Student: What chemical problem does this site on the Marinobacter antirestriction protein pose?

Tutor: It mixes greasy and charged groups. Its helices display methionines, a proline, a phenylalanine and a leucine beside arginines and a glutamate, and a loop adds a lysine and a histidine. A binder has to cover the nonpolar parts without burying polar groups unpartnered. All the structures and binding outcomes here are computed by a model, not measured.

Student: The target's sequence is: MVPRSKPEETPMTEQAIETPLICSRVSDEQRMNILPRYAGKHFMLLEGLIYKVMGEYSEAYQGGYWIMWELSNGAFYMAPGDRRETFPMTCAGNWYSGTMTADAAGVVACLVAFNRLAWHTREERFINLFYGLREWAAEHPEASEIFAAID

The starting design, a 66-residue minibinder, is: MKELLRNHFSPSQMVYAYLLKKEGMSIDEIIDKIAELSEDDLEEVERLVEKYGDDFYEDFVEKFLR

Folding the sequences together gives this model.
Amino acid sequence: MVPRSKPEETPMTEQAIETPLICSRVSDEQRMNILPRYAGKHFMLLEGLIYKVMGEYSEAYQGGYWIMWELSNGAFYMAPGDRRETFPMTCAGNWYSGTMTADAAGVVACLVAFNRLAWHTREERFINLFYGLREWAAEHPEASEIFAAID
Amino acid sequence: MKELLRNHFSPSQMVYAYLLKKEGMSIDEIIDKIAELSEDDLEEVERLVEKYGDDFYEDFVEKFLR
């Protein structure tokens, strides 16, 4: 009953204890709770920094509603709400230039913001948010672009 | 009223509004203050969260809609 039909592929490491990451959309009723929950007293600074970073990476960004997502590993992120939209993304510091979906751009903006806030506040919570979101980014369909942008 | 405020302000602005309401600020004063945030507001919001501690977090979820 337990085994799934499987080709002959043998895993190189035993990831049997690994739990798949689950990404859940935050309801409109819960949106105001998310930032204080994850950022503590820094919630206003974090939100502002995420939007600032998005504007730094994409001249096409003009504001708007953002979707918030919770991850089963204890992290979260947010992304521009028009999921059909793509953003030209540039980072002068590492010479990255490319185009991402709104969701991937949000992942980039949050990773950069979490990293900056970790250095600014010295709080371990932002280090944990960074690595938790990075784990999700590694599973993202646009992982190559995301990691190139934040490198 | 709650829906109207949500349509004009970000999630963080709404949380700050709740904190200012707990401080006794009138609705009109709150709207004027959060519509034009400054660096002083970043310090104030952090102070208020520390002041209210974990009670803020649980109370906000329950009471903000009032």

How do they meet?

Tutor: The binder's second helix lies against target Met32, Pro36, Phe43 and Met44, with binder Ser10 and Ser12 hydrogen-bonding to target Glu47. Its fourth helix runs along target Lys41 to Leu45, and its fifth covers target Met32, Asn33, Pro36 and Arg37. This design is our first template, meaning the best so far, on which each round's binder mutations are made.

Student: What happens with Leu19Gln+Leu37Phe?

Tutor: Predicted affinity falls sharply. Binder Leu19, in the second helix, only grazes target Phe43, while Leu37, in a loop, rests on target Met44. The variant has no reliable docked position. Added polarity at 19 or bulk at 37 could be responsible, but the pair cannot be separated.

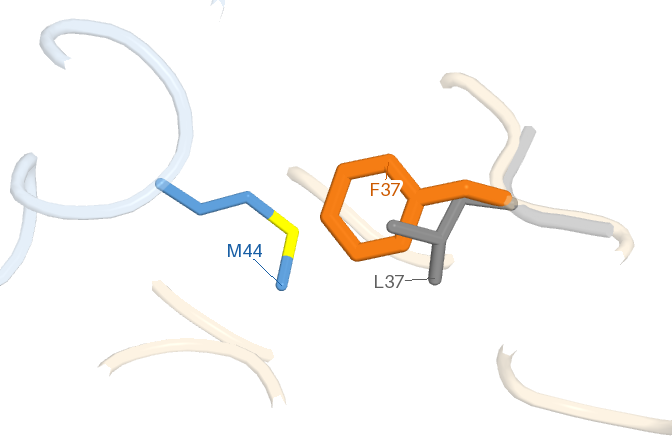
Leu37Phe is overlaid on the template's pose near target Met44, with the old side chain gray, the new one orange and target residues blue, as in all close-ups. These views use one predicted model apiece and draw its polar contacts as dashes; the text goes by what most predictions agree on, which may be fewer bonds.

Student: And Tyr57Leu?

Tutor: It is predicted to impair binding severely. Binder Tyr57, in the fifth helix, lies against target Pro36 and Arg37. With leucine the model cannot place the binder confidently, so there are no new contacts to explain the loss.

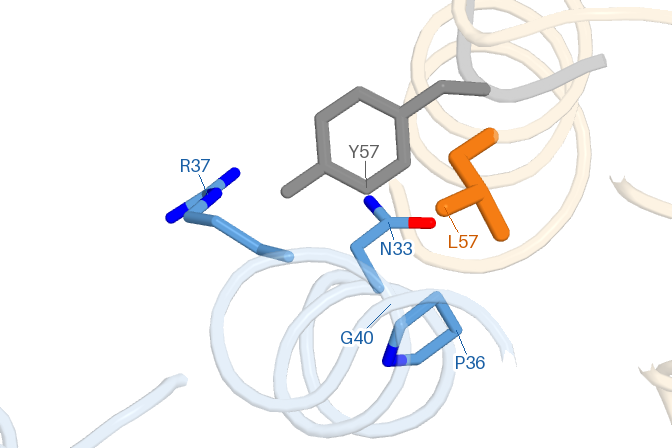
Tyr57Leu is overlaid on the template's pose beside target Asn33, Pro36, Arg37 and Gly40.

Student: What about Tyr16Val, in the second helix?

Tutor: Predicted affinity drops steeply. The binder's tyrosine packs against target Met44, and with valine no dependable pose emerges. Aromatic rings pair well with methionine's sulfur, and valine probably cannot reach as far.

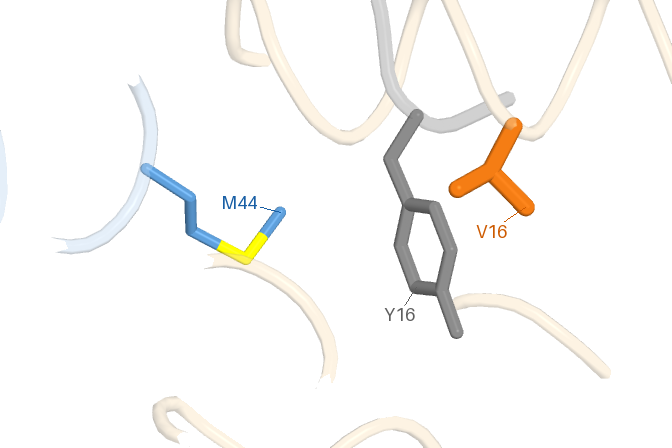
Tyr16Val is overlaid on the template's pose next to target Met44.

Student: How does Val45Leu fare?

Tutor: This mutation is predicted to impair binding greatly. Binder Val45, in the fourth helix, sits against target Phe43 and Met44, and the leucine variant docks only uncertainly. Both side chains are nonpolar, so the likely trouble is too much length for the space.

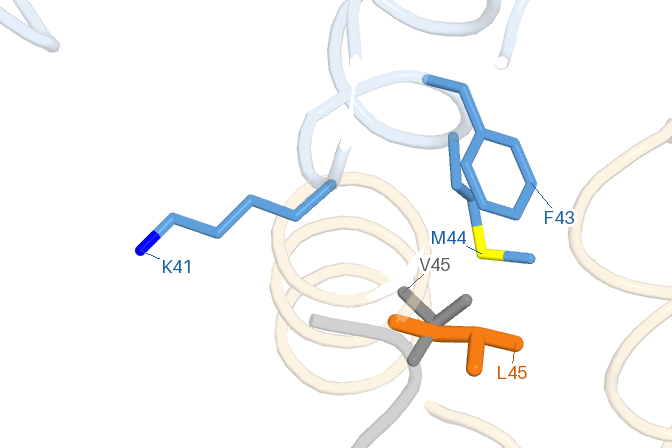
Val45Leu is overlaid on the template's pose among target Lys41, Phe43 and Met44.

Student: What does Tyr57Leu+Lys63Glu do?

Tutor: Predicted affinity rises, and this becomes the template. Binder Leu57 keeps the tyrosine's contacts with target Pro36 and Arg37 and adds Asn33. Position 63, also in the fifth helix, has no lasting target contact as either residue. Since Tyr57Leu alone fares badly, Glu63 matters in this combination, though the contacts do not say why. The charge reversal might act through the binder's fold or longer-range electrostatics.

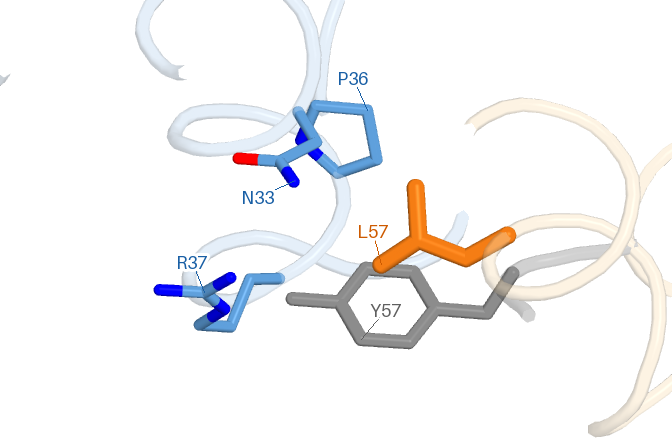
Tyr57Leu is shown with target Asn33, Pro36 and Arg37.

Student: What comes of Leu42Pro+Val45Leu?

Tutor: The pair is predicted to impair binding heavily. Binder Leu42 covers target Met44 and Leu45, binder Val45 meets target Phe43 and Met44, and the variant has no trustworthy pose. Proline can disrupt a helix, but Val45Leu alone has the same effect on the starting design, so proline's share is unknown.

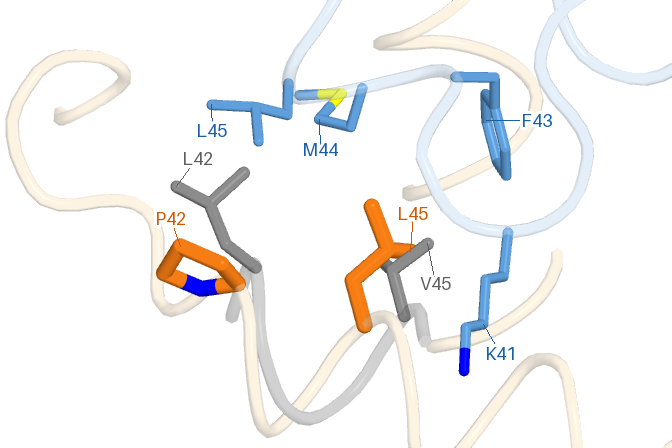
Leu42Pro+Val45Leu is shown with target Lys41, Phe43, Met44 and Leu45.

Student: And Val15Ile?

Tutor: It is predicted to improve binding, so it joins the template. In the binder's second helix, isoleucine touches target Pro36 and Phe43 just as valine does, while binder Phe60 shifts from target Met32 to Asn33. The extra carbon plausibly fills this nonpolar spot more fully while preserving valine's branched shape.

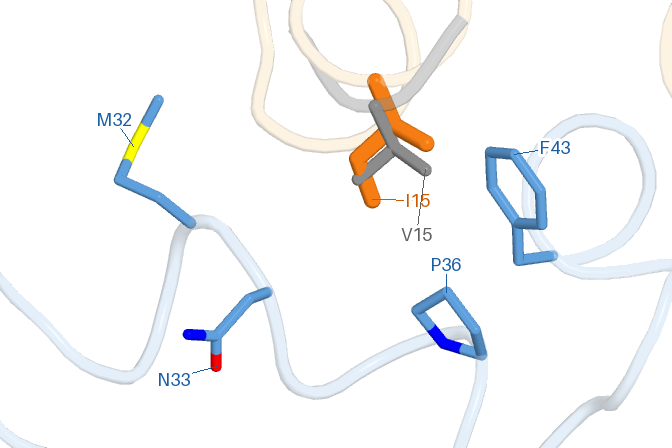
Val15Ile is shown with target Met32, Asn33, Pro36 and Phe43.

Student: What does Tyr16Val do on this template?

Tutor: Predicted affinity again falls a long way. The binder adopts a different pose, and its Val16 has no steady hold on the target, where tyrosine rests on target Met44. That contact seems to help set the whole binder's orientation.

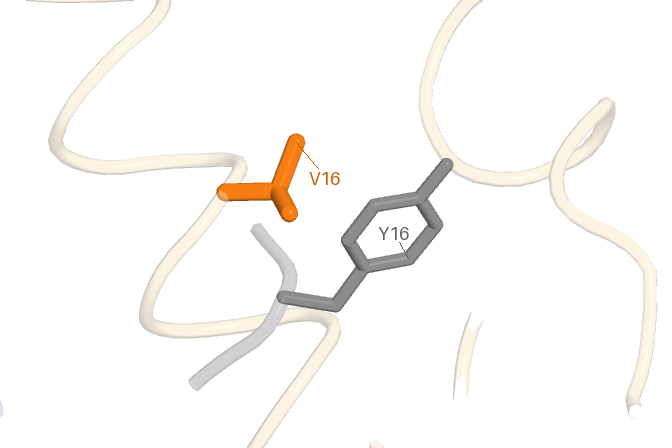
Tyr16Val is shown with the old binder overlaid on the new pose, where no target residue is near enough to draw.

Student: How about Pro11Ala?

Tutor: Predicted affinity falls markedly. Binder Pro11, at the start of the second helix, nestles against target Arg31, Met32 and Met68. Alanine keeps only Met32, and binder Phe60 slips from target Asn33 back to Met32. Proline's compact ring probably both fills this corner and stiffens the start of the helix.

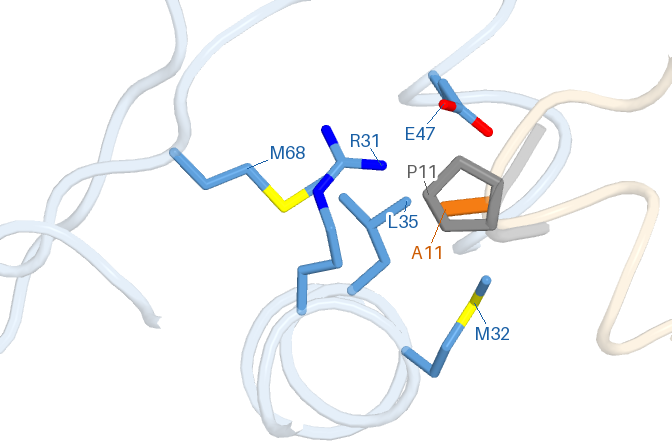
Pro11Ala is shown with target Arg31, Met32, Leu35, Glu47 and Met68.

Student: And Pro11Tyr+Leu57Gln?

Tutor: Together they are predicted to impair binding severely. Binder Tyr11 keeps proline's partners, adds contact with target Glu47, and hydrogen-bonds to target Arg31, Glu47 and the backbone of Trp66. Binder Gln57 trades leucine's packing on target Asn33 and Pro36 for a backbone hydrogen bond to Asn33. Binder Phe60 and Val61 lose that asparagine, while Ile15 gains target Met32. Either mutation could be responsible. New hydrogen bonds need not be a net gain, since polar groups give up water to form them.

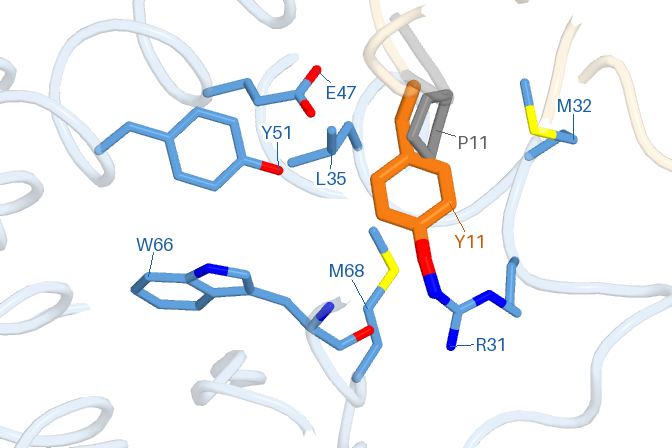
Pro11Tyr is shown with target residues including Arg31, Met32, Glu47, Trp66 and Met68.

Student: What about Glu50Gln+Val61Leu?

Tutor: There is a large fall in predicted affinity. Binder Gln50, in the fourth helix, still touches target Lys41 but lacks glutamate's salt bridge. Binder Leu61 meets target Asn33 as valine does, yet its neighbors shift: Phe60 moves from Asn33 to Met32, and Leu65 leaves Met32. Binder Pro11 also loses target Arg31. The missing charge is a reasonable suspect, but so is the larger side chain at 61.

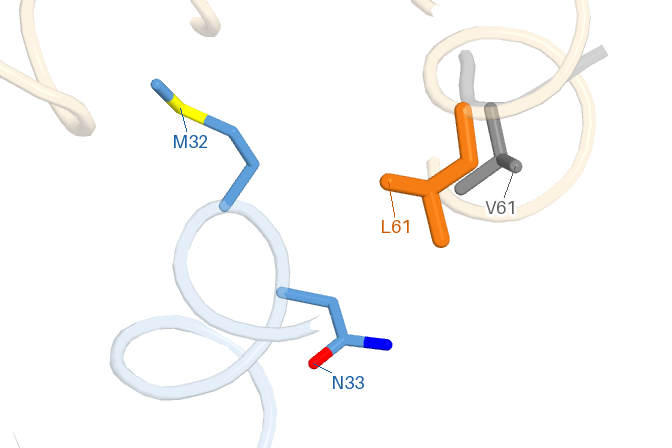
Val61Leu is shown with target Met32 and Asn33.

Student: How does Tyr16Ile turn out?

Tutor: It is predicted to impair binding greatly. The binder has no convincing pose without its tyrosine against target Met44. Isoleucine, like valine, is nonpolar and branched, which suggests that greasiness alone cannot replace the ring's reach and flat face.

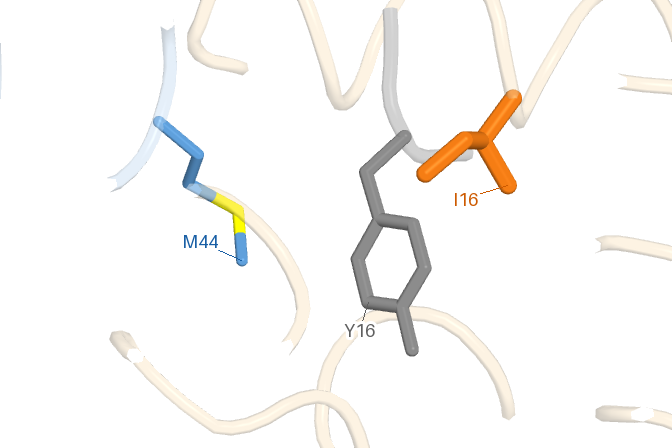
Tyr16Ile is overlaid on the template's pose next to target Met44.

Student: And Val45Ser?

Tutor: Predicted affinity falls. Binder Ser45 still touches target Phe43 and Met44. Elsewhere, binder Leu19 gains target Phe43, Phe60 gains Met32, and Pro11 loses Arg31. A small hydroxyl presumably covers this greasy patch poorly. Taken with the leucine result, that points to a position wanting something both compact and nonpolar.

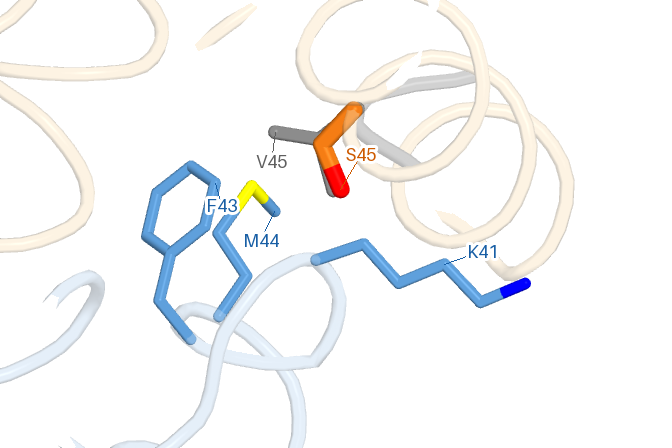
Val45Ser is shown with target Lys41, Phe43 and Met44.

Student: What happens with Leu42Asp+Leu57Tyr?

Tutor: The combination is predicted to impair binding. Binder Asp42 keeps target Leu45 but gives up Met44, and binder Tyr57 keeps target Pro36 but gives up Asn33. Binder Phe60 and Val61 also leave Asn33, Phe60 moving to Met32, and Pro11 loses target Arg31. A carboxylate seems ill suited to a nonpolar patch, though neither mutation is isolated here.

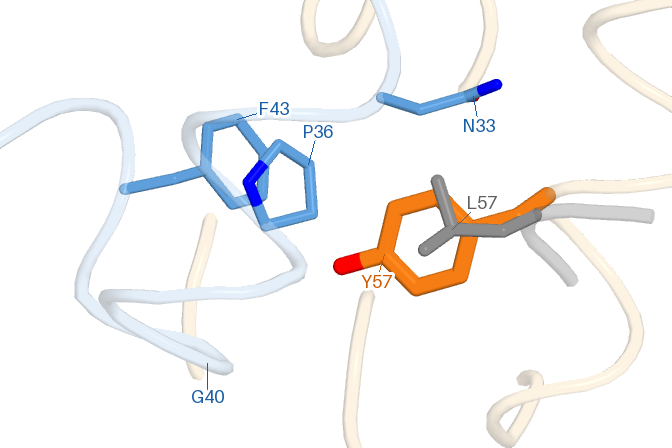
Leu57Tyr is shown with target Asn33, Pro36, Gly40 and Phe43.

Student: What does Glu50Asp do?

Tutor: Predicted affinity stays about level, and the template keeps glutamate. The shorter binder Asp50 no longer packs against target Lys41 but preserves the salt bridge. The charge therefore appears to matter more than the side chain's length.

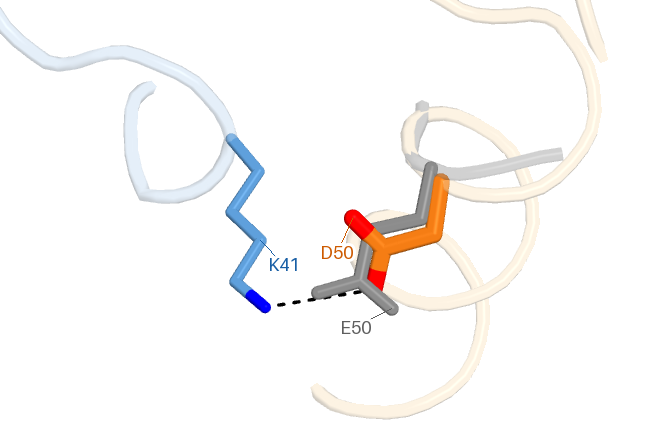
Glu50Asp is shown with target Lys41.

Student: And Leu42Tyr?

Tutor: Predicted affinity rises, and the mutation is carried into the template. Binder Tyr42 lies on target Met44 and Leu45, the same partners leucine has. The gain may come from a broader face covering them, with an aromatic ring well suited to the methionine.

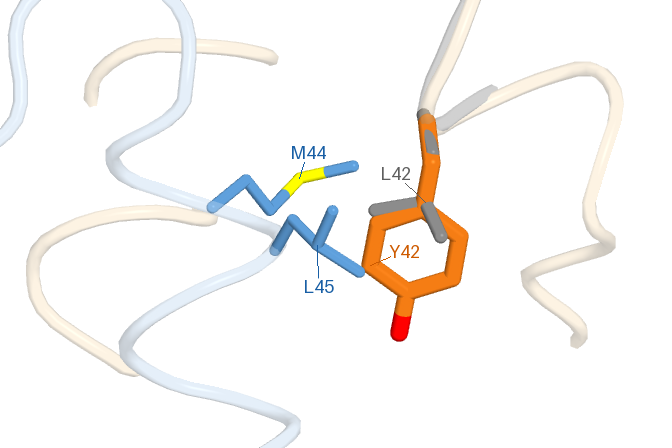
Leu42Tyr is shown with target Met44 and Leu45.

Student: How about Glu46Trp?

Tutor: It is predicted to impair binding. Binder Glu46, in the fourth helix, touches target Lys41 and hydrogen-bonds to target His42. Tryptophan lies against target Gly40, Lys41 and Phe43 instead, losing the histidine, and binder Glu50 stops packing on Lys41. The added nonpolar contact apparently does not repay the lost polar pairing with this loop.

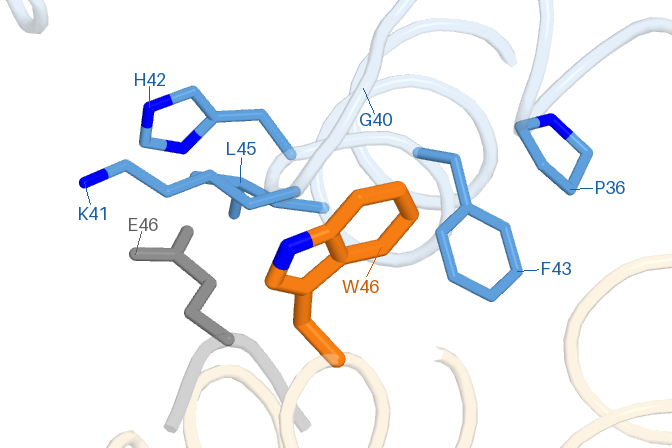
Glu46Trp is shown with target residues including Gly40, Lys41, His42 and Phe43.

Student: What comes of Tyr42Trp?

Tutor: Predicted affinity falls steeply. Binder Trp42 still meets target Met44 and Leu45, but binder Val49 loses target Phe43. The contacts only partly explain so large a drop. Perhaps the bulkier ring nudges the fourth helix out of place.

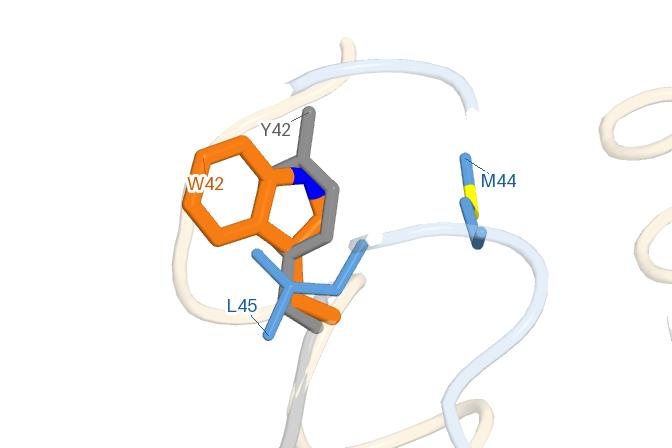
Tyr42Trp is shown with target Met44 and Leu45.

Student: And Glu50Tyr?

Tutor: This is predicted to impair binding severely. Binder Tyr50 makes no persistent target contact, so the salt bridge to target Lys41 disappears. Binder Pro11 also loses target Met68 and Val49 loses Phe43, although Ser12 gains a hydrogen bond to the Phe43 backbone. Since aspartate is tolerated here, the missing negative charge is the likely cause.

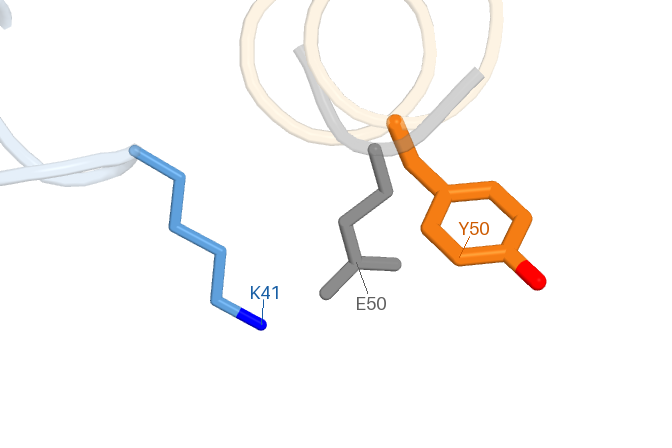
Glu50Tyr is shown with target Lys41.

Student: Which design is best overall?

Tutor: The one carrying Val15Ile+Leu42Tyr+Tyr57Leu+Lys63Glu. Its predicted affinity is far above that of the starting design, and its interface is modelled with confidence.

Its sequence is: MKELLRNHFSPSQMIYAYLLKKEGMSIDEIIDKIAELSEDDYEEVERLVEKYGDDFLEDFVEEFLR

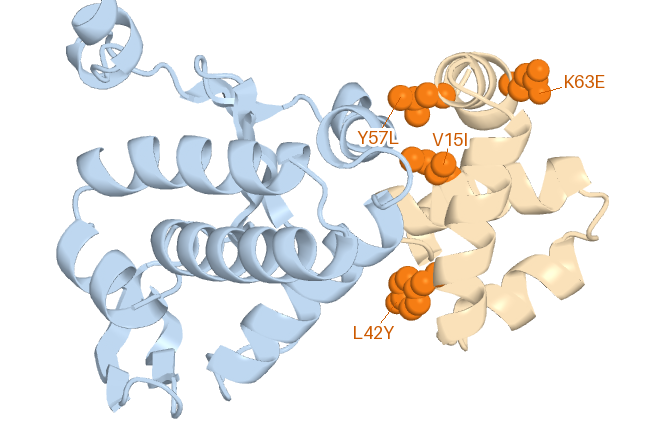
The whole final complex has the target in pale blue, the binder in pale orange, and side chains that differ from the start as orange spheres.

Student: So what does this target want from a binder?

Tutor: The predictions favor closely fitted cover for its nonpolar surface. Target Met44 is best served by tyrosines at binder positions 16 and 42, with compact Val45 against it and Phe43. Binder Ile15 suits target Pro36 and Phe43, and Pro11 suits the corner formed by target Arg31, Met32 and Met68. Leucine at binder 57, against target Asn33 and Pro36, is favored when accompanied by Glu63.

At the polar edges, the predictions favor an acid at binder 50 for target Lys41, and Glu46 for target His42. Binder Ser10 and Ser12 hydrogen-bond to target Glu47 in both the starting and final designs, though neither is varied.

They disfavor valine or isoleucine at binder 16, alanine at 11, leucine or serine at 45, tryptophan at 42, and aromatic replacements for the acids at 46 and 50. Modest gains in size at 15 and 42 are predicted to help, but more bulk or a longer list of contacts is no guarantee of higher predicted affinity.